The target is an OmpR/PhoB-type domain-containing protein from a Bacillota bacterium.

Target sequence: MAGLVTADSALAGELAPLLGPEVGLVVLDPAAVLSCPAPVHLLVIDSHLIRPARARWLSRACLPRLLLVRRRELDRLPCLGQAIAAGTVDDLLVWPCHQVELRWRVERLLQQGREQRLLCGAVLVDQARQEVWVAGEPIRLTPREFGVLRELARRCDQAVARRELLAAVWGWDEAHASNVVDVTVAGLRRKLASRAGLIQTVRGVGYRLAFPVPNG

Starting minibinder: GKKPVLLFKVLSPNKIKIYYQEAGTDKILLEEIEDVDPEEMSKYIIEFHKNKKKLIKEFKKKAQ

This is the structural model for those sequences.
């Protein structure tokens, strides 16, 4: 799904039909971008919201950022090339545009976003910032705890062997007998508190980050 | 005609508005939910998106 960051109530209605029924569109207030765990892998940002003094949230976003530039605003955005080069935005698109160009850029960036952000139920792993959020609340993890949770989230609701966690997180390549994974999971469970049950032990195998089945 | 689409407006961690729109028309409010559990917000959005055709069809029948 794509998140549209705009104060223009008409823009969502113009974009959504062009993106089609398969790309869901979530409209976000700038204040909600960093704190609300919407199921989005791309931010589409209205250039009207870009003011140098007010754009700090833009550089802190953990998703690919497509800047939607109004034709009447091209002359007021003097450093578009600098914004891309500085990593402030990942791409830009002059609006209005052809449906094919919109879809191509959106689909490319959505795929990139799916690679940068792991979502497993209430757990969100921001790989770019190495941050974890559970039900919208940030959780401070050690680097090893983050690495374990990332690998479990990469295989959401699937068992990950202790040996695989050792290799991926510690770089230890096999026959090293160690309880370090179990100790790290214990620390991780402690930090999850009431949600510690999201990390399940799979006897004889390793661990799994559970994805709760929606009640239909 | 063109296929309708859903729009999701997240107002807070607990509040969401869901609209549908057909091309060339104004968006129409389907649902407004003010007490969503923040842990379920993503699941809610995903489920509405998956069931969009059924939900829009049911809404149009009720509006007649």

All structures and changes in binding described here are computational predictions, not laboratory measurements.

The first candidate, Leu6→Gln/Glu47→Asp, ranks worse than the starting design, which remains the baseline. Leu6, on the binder's first strand, only grazes target Leu25, while Glu47, on its helix, rests against target Pro214. The candidate has no reliable predicted pose, so it is unclear whether the more polar strand residue or the shorter acid is responsible.

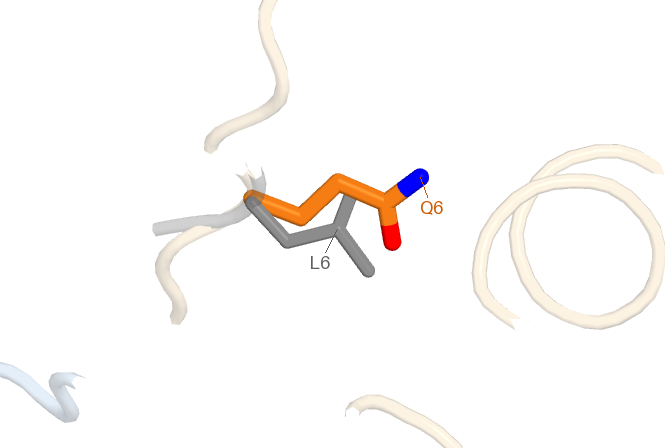
Leu6→Gln, with the old side chain gray and the new one orange; target residues, blue in other close-ups, are too distant to be drawn. Each close-up shows one of several predicted models, with close polar atoms joined by dashes; the discussion ignores those that don't recur across predictions.

Lys9→Arg/Ser42→Asn ranks better and becomes the baseline. On the first strand, Arg9 keeps the lysine's contact with target Val27 and adds a salt bridge to target Asp29, plus hydrogen bonds to target Ser9 and the Ala7 backbone. On the helix, Asn42 retains the serine's hydrogen bond to the target Pro37 backbone and touches Ala38 as well as Pro39. The pose shifts: binder Val10 gains a backbone hydrogen bond with target Asp29, while binder Lys3 and Val5 lose contacts. Arginine's ability to engage several polar partners plausibly helps, although neither substitution is tested alone.

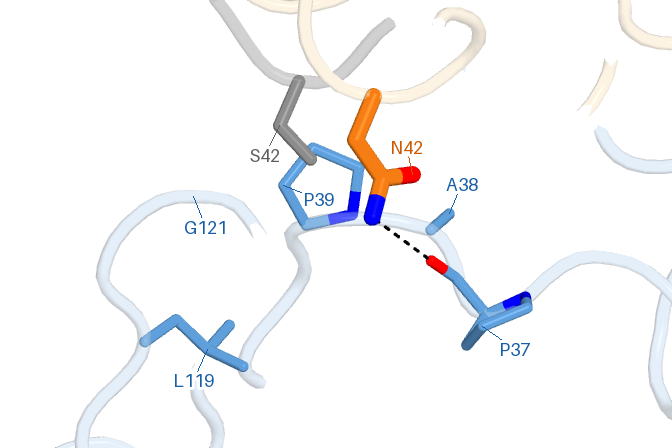
Ser42→Asn, shown with target Pro37, Ala38 and Pro39.

Asn42→Ser/Lys43→Glu ranks worse than this new baseline. The helix gives up the asparagine that lies along target Pro37 to Pro39, and the charge is reversed at position 43, beside target Pro214. The candidate cannot be placed with confidence, so a benefit from Asn42 is only suggested.

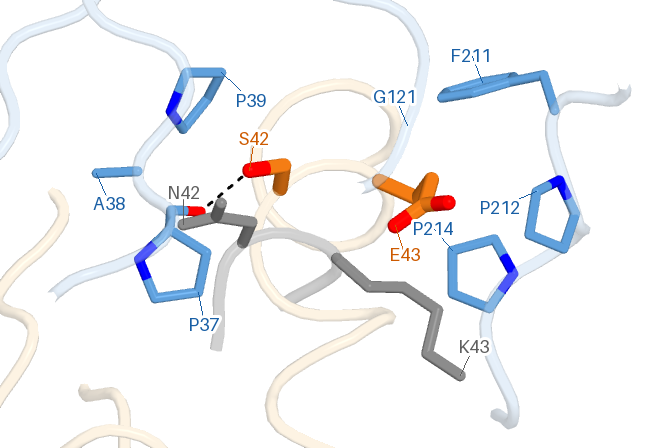
Asn42→Ser/Lys43→Glu near target Pro37, Ala38, Pro39 and Pro214.

With Arg9→Gln/Glu47→Lys, the design ranks far worse. Glutamine is shorter than arginine and neutral, so it cannot form the salt bridge with target Asp29. Binder Glu47 now hardly reaches target Pro214, making position 9 the likelier cause, but there is no dependable pose to confirm this.

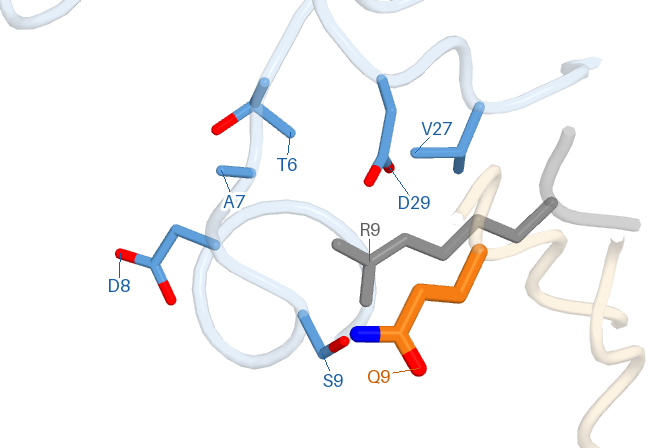
Arg9→Gln laid onto the baseline pose, with target Ala7, Ser9, Val27 and Asp29.

Leu7→Tyr/Phe8→Leu/Arg9→Gln/Leu11→Asn ranks worse. All four substitutions lie on the first strand, which pairs with a target strand. In the baseline, Leu7 contacts target Ala12, Phe8 shares backbone hydrogen bonding with target Val27, Arg9 pairs with target Asp29, and Leu11 sits at the margin. The candidate's placement is uncertain, and the effects cannot be separated.

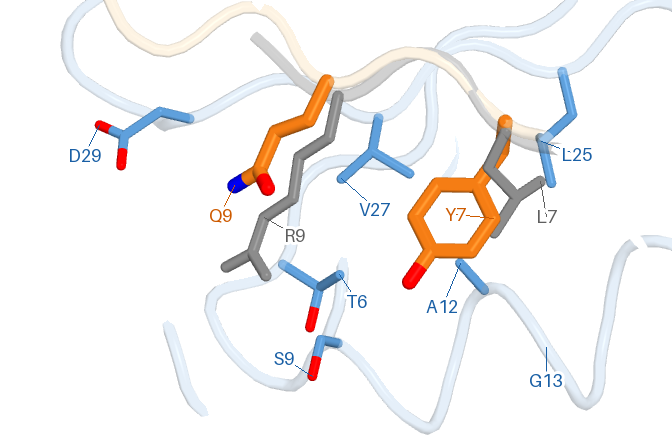
Arg9→Gln and Leu7→Tyr among target Ser9, Ala12, Val27 and Asp29.

The candidate Phe8→Tyr/His49→Phe ranks far worse. His49, on the binder helix, lies against target Met1 and Gly24 and hydrogen-bonds to the target Leu25 backbone. A phenylalanine side chain cannot make that bond, and Tyr8 adds a hydroxyl to the pairing strand. Either could be costly, and no trustworthy pose distinguishes them.

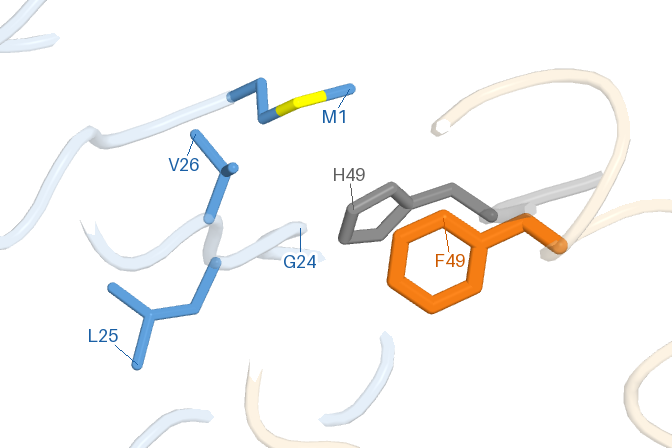
His49→Phe overlaid on the baseline pose, beside target Met1, Gly24, Leu25 and Val26.

Leu11→Ser/Ile16→Ala/Lys27→Pro ranks better, and all three substitutions are carried forward. Ser11, like the leucine, only skims target Asp29 and Ala31. Position 16, on the second strand, has no consistent target contact before or after, and Pro27, in a loop, just reaches target Ser9. Elsewhere, binder Asn42 moves its hydrogen bond to the target Ala38 backbone, Ile45 gains contact with target Pro37, and Arg9 bonds to the target Thr6 backbone instead of Ala7 and Ser9. The substituted residues' own contacts do not explain the gain, which may be indirect.

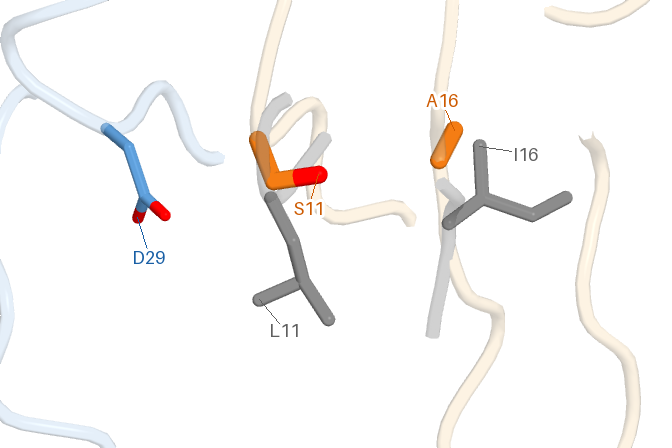
Leu11→Ser and Ile16→Ala, with target Asp29.

Arg9→Ser/Ile46→Phe ranks far worse. The serine still touches target Val27 but loses the salt bridge to Asp29, the hydrogen bond to Thr6 and the contact with Ala7. On the helix, Ile46 rests on target Pro39, whereas Phe46 finds no lasting partner despite its size. Both strand and helix lose interactions, so both substitutions may contribute.

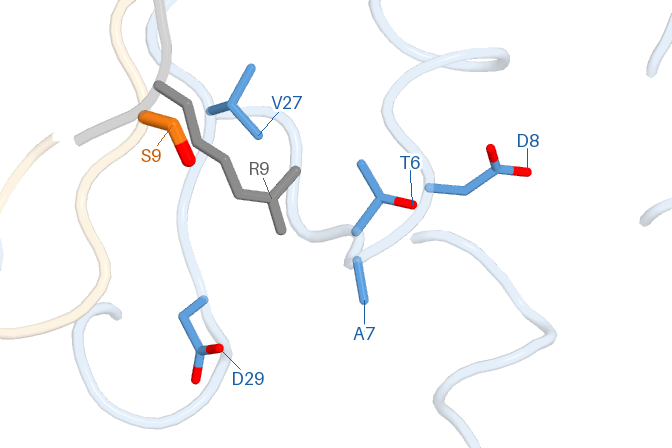
Arg9→Ser beside target Thr6, Ala7, Val27 and Asp29.

Gln21→Val/Asn42→Ser ranks worse. Position 21, on the second strand, is in only marginal contact with target Gly13 either way. Ser42 hydrogen-bonds to the backbone of target Pro37 instead of Ala38 and gives up the asparagine's packing against Ala38 and Pro39. The longer amide appears to fit this target loop better, although the valine's share is unknown.

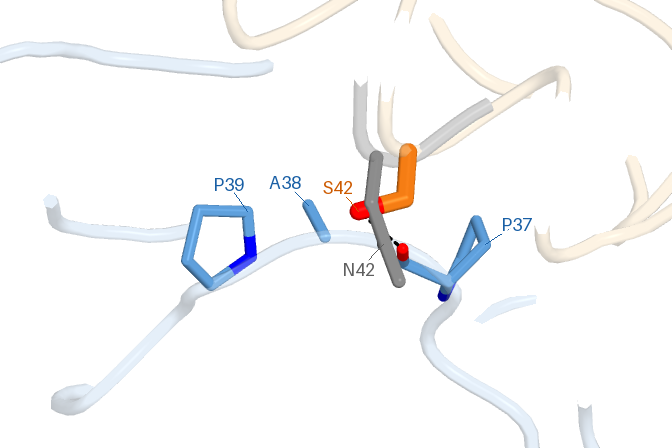
Asn42→Ser against target Pro37, Ala38 and Pro39.

Combining Phe8→Tyr/Asn42→Thr gives a candidate that ranks far worse. Tyr8 preserves the contact with target Val26 and the backbone pairing with Val27. Thr42 leaves target Ala38 and Pro39, bonding to the Pro37 backbone and leaning on Phe211. Binder Val10 also loses target Ala32, and binder Ile45 loses target Pro37. These changes point toward position 42, but Tyr8 features in an earlier steep drop and cannot be excluded.

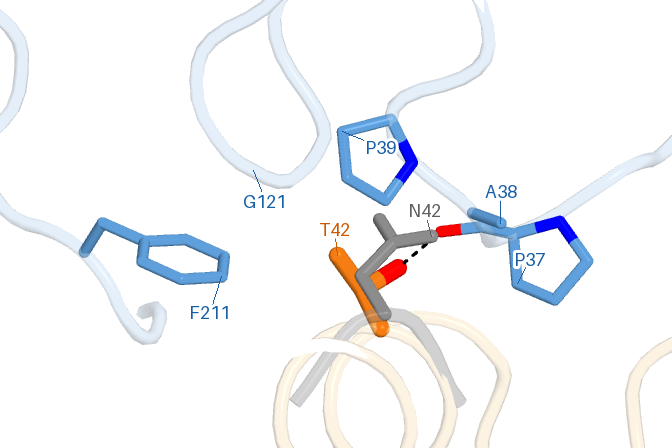
Asn42→Thr with target Pro37, Ala38, Pro39 and Phe211.

Phe8→Ile/Ile45→Met/Lys53→Phe ranks worse. Ile8 keeps the interactions with target Val26 and Val27. On the helix, Met45 retains target Met1 and exchanges Pro37 for Val26 and Pro39, while Phe53 settles against target Pro21, which the lysine only brushed. Binder Arg9 loses its contact with target Ala7, but the contacts otherwise offer little explanation. Added hydrophobic contact does not guarantee a better rank.

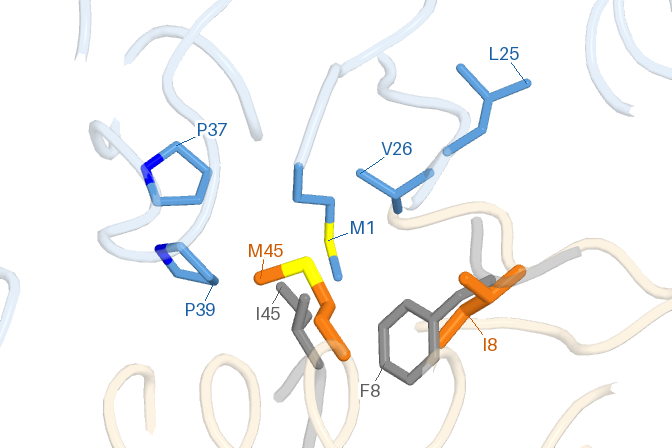
Ile45→Met and Phe8→Ile around target Met1, Val26, Pro37 and Pro39.

Lys2→Phe/Gln21→Val/Glu34→Lys/Lys60→Leu ranks better and takes over as the baseline. In the binder's N-terminal loop, Lys2 has no stable partner, whereas Phe2 lies against Ala10, Gly13 and Glu14 of a target helix. Alanine and glycine leave a shallow surface that a flat ring can plausibly cover. Binder Val21 and Leu7 now both press against target Ser9. Positions 34, on the third strand, and 60, on the helix, stay out of regular contact. Phe2 is the most visible gain but is not isolated, and Val21 has also appeared in a candidate that ranks worse.

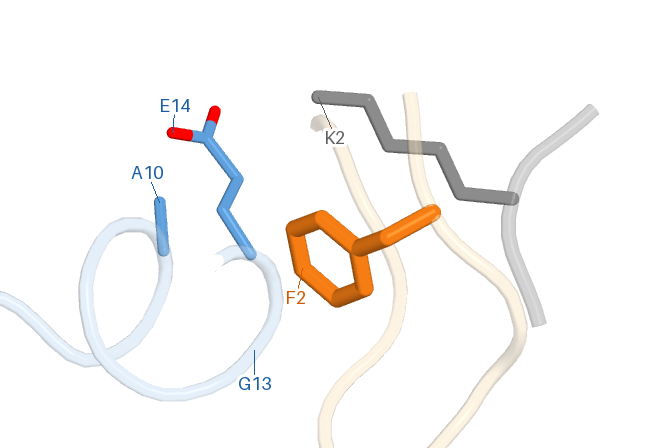
Lys2→Phe with target Ala10, Gly13 and Glu14, the old binder laid onto the new pose.

Phe2→Leu/Ser11→Lys/Pro38→Val/His49→Leu ranks far worse. Leu2 holds none of the ring's contacts with the target helix, and binder Leu7 and Val21 both lose target Ser9. On the binder helix, Val38 still meets target Ala135, and Leu49 still meets target Met1 and Gly24. Lys11 even adds a salt bridge to target Asp29, which suggests that the losses along the target helix outweigh an extra charge pair.

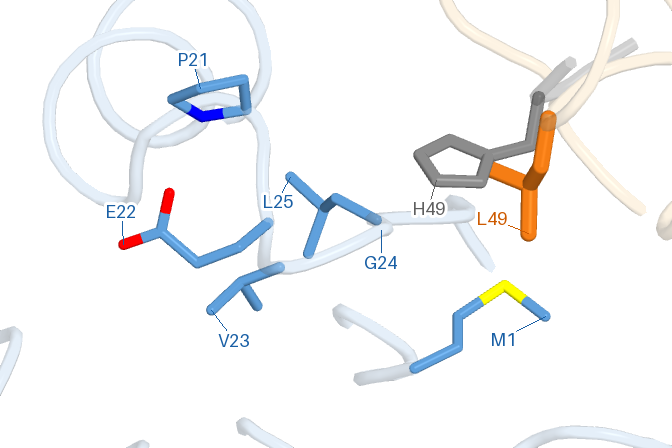
His49→Leu near target Met1 and the stretch from Pro21 to Leu25.

The design ranks far worse with Phe8→Glu/Ser11→Leu/Asn42→Glu. Acids replace the ring beside target Val26 and the amide beside target Ala38 and Pro39, while position 11 is peripheral. No convincing pose emerges, but charges would probably be poorly accommodated against these nonpolar residues, and a carboxylate cannot donate a hydrogen bond as asparagine can.

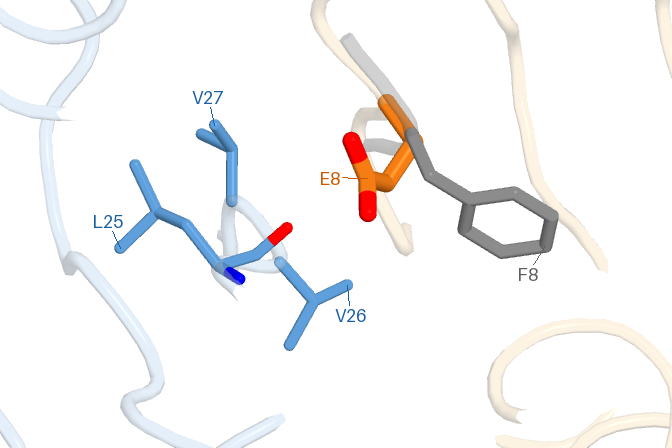
Phe8→Glu placed on the baseline pose, with target Leu25, Val26 and Val27.

Phe2→Leu/Leu7→His/Arg9→Gln/Lys43→Arg also ranks far worse. It removes the ring on the target helix and the charge opposite target Asp29, and puts a polar residue where Leu7 fits among target Ser9, Ala12 and Val27. The substitution at position 43 is conservative and at the fringe, near target Pro214. The first three seem likelier causes, though the binding mode is unresolved.

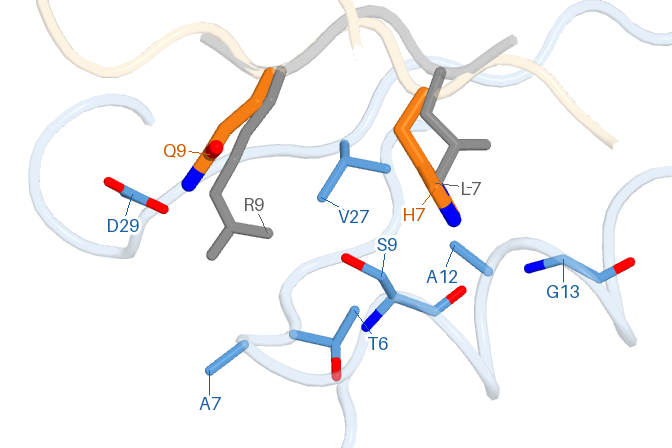
Leu7→His and Arg9→Gln superimposed on the baseline pose, with target Ser9, Ala12, Val27 and Asp29.

Phe2→Ala/Arg9→Glu/Val21→Ala/Ile46→Phe ranks far worse. The alanines trim side chains that contact the target helix, and a bulky ring replaces the isoleucine on target Pro39. Glu9 would face target Asp29 with a like charge. Repulsion and lost packing are reasonable inferences, but the prediction settles on no clear arrangement.

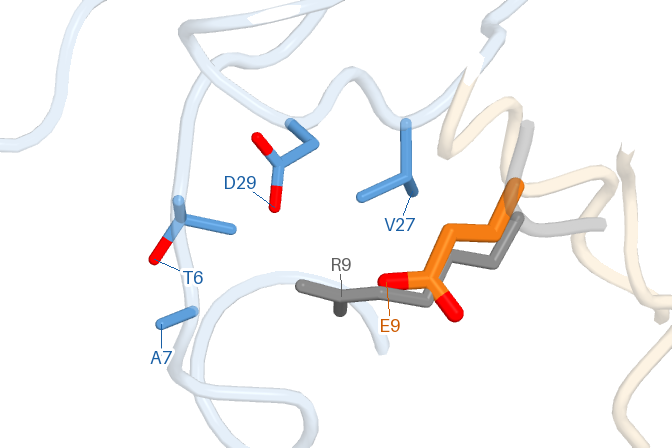
Arg9→Glu with target Thr6, Ala7, Val27 and Asp29.

Leu7→Ile/Ile46→Tyr ranks worse than the baseline. Ile7 keeps target Ala12 and Val27 but loses Ser9. Tyr46 loses target Pro39, as Phe46 does, suggesting that aromatic rings fit this position poorly. Binder Phe2 also parts from target Ala10, and Asn42 loses its hydrogen bond and packing with target Ala38. New contacts from binder Val5, Arg9 and Ile45 apparently do not compensate.

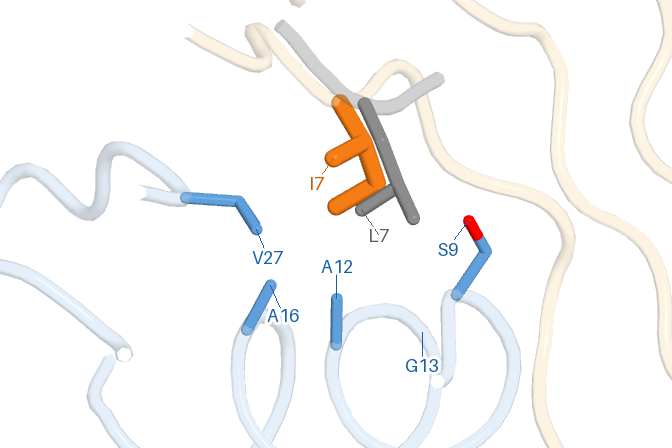
Leu7→Ile among target Ser9, Ala12, Gly13, Ala16 and Val27.

Phe2→Asn/Val10→Met/Glu39→Arg/Asn42→Ile ranks far worse. In the baseline, Val10 pairs through its backbone with target Val27 and Asp29 and nestles among target Leu28, Ala32 and Pro37, where a longer methionine may be crowded. The candidate also lacks the Phe2 ring and the Asn42 amide, while Glu39, on the helix, has only a glancing contact with target Ala122 to lose. Without a reliable pose, the cause stays open.

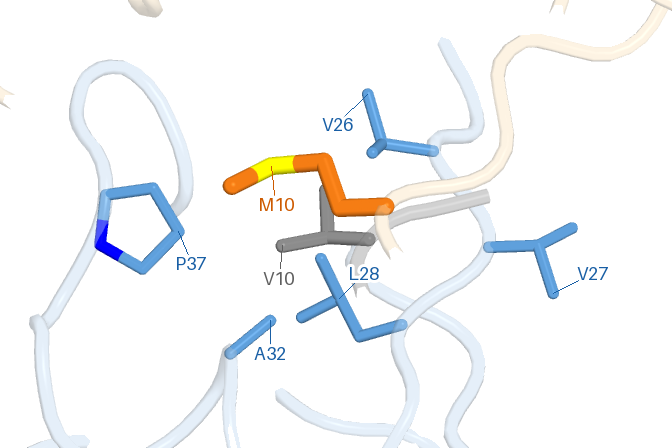
Val10→Met with target Val27, Leu28, Ala32 and Pro37.

The best design overall carries Lys2→Phe/Lys9→Arg/Leu11→Ser/Ile16→Ala/Gln21→Val/Lys27→Pro/Glu34→Lys/Ser42→Asn/Lys60→Leu. It ranks far better than the starting design, and its interface is predicted with confidence.

Final sequence: GFKPVLLFRVSSPNKAKIYYVEAGTDPILLEEIKDVDPEEMNKYIIEFHKNKKKLIKEFLKKAQ

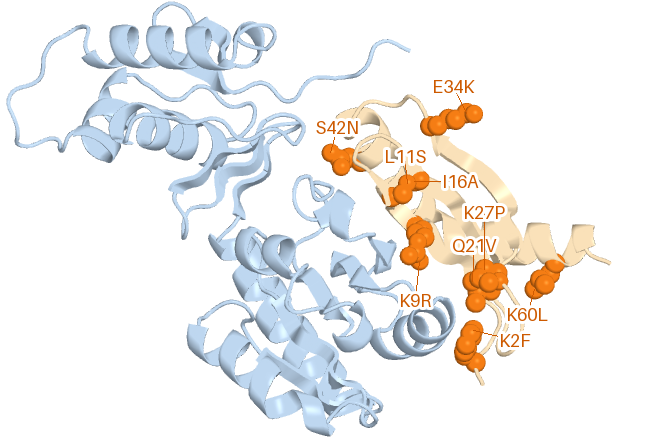
The whole final complex, with the target pale blue, the binder pale orange and the side chains that differ from the start as orange spheres.

The predictions favor a binder whose first strand pairs, through the backbone of positions 8 and 10, with target Val27 and Asp29. Because every candidate combines substitutions, the side-chain preferences are inferred from recurring patterns. Along that strand they are leucine at 7 against target Ser9, Ala12 and Val27, phenylalanine at 8 against target Val26, arginine at 9 to reach target Asp29, and a compact valine at 10. Against the target helix, the favored design places an aromatic ring at position 2, over Ala10, Gly13 and Glu14, with binder Val21 nearby. On the binder helix, the predictions favor asparagine at 42 to hydrogen-bond with the target loop at Ala38, isoleucines at 45 and 46 to cover target Met1, Pro37 and Pro39, and histidine at 49 beside target Met1 and Gly24.

The predictions disfavor candidates with a neutral or acidic residue at binder position 9, a smaller nonaromatic replacement for Phe2, an aromatic ring at 46, or any tested replacement for Leu7, Phe8, Asn42 or His49. An extra salt bridge or hydrophobic contact at the edge of the interface is not predicted to make up for disturbing these positions.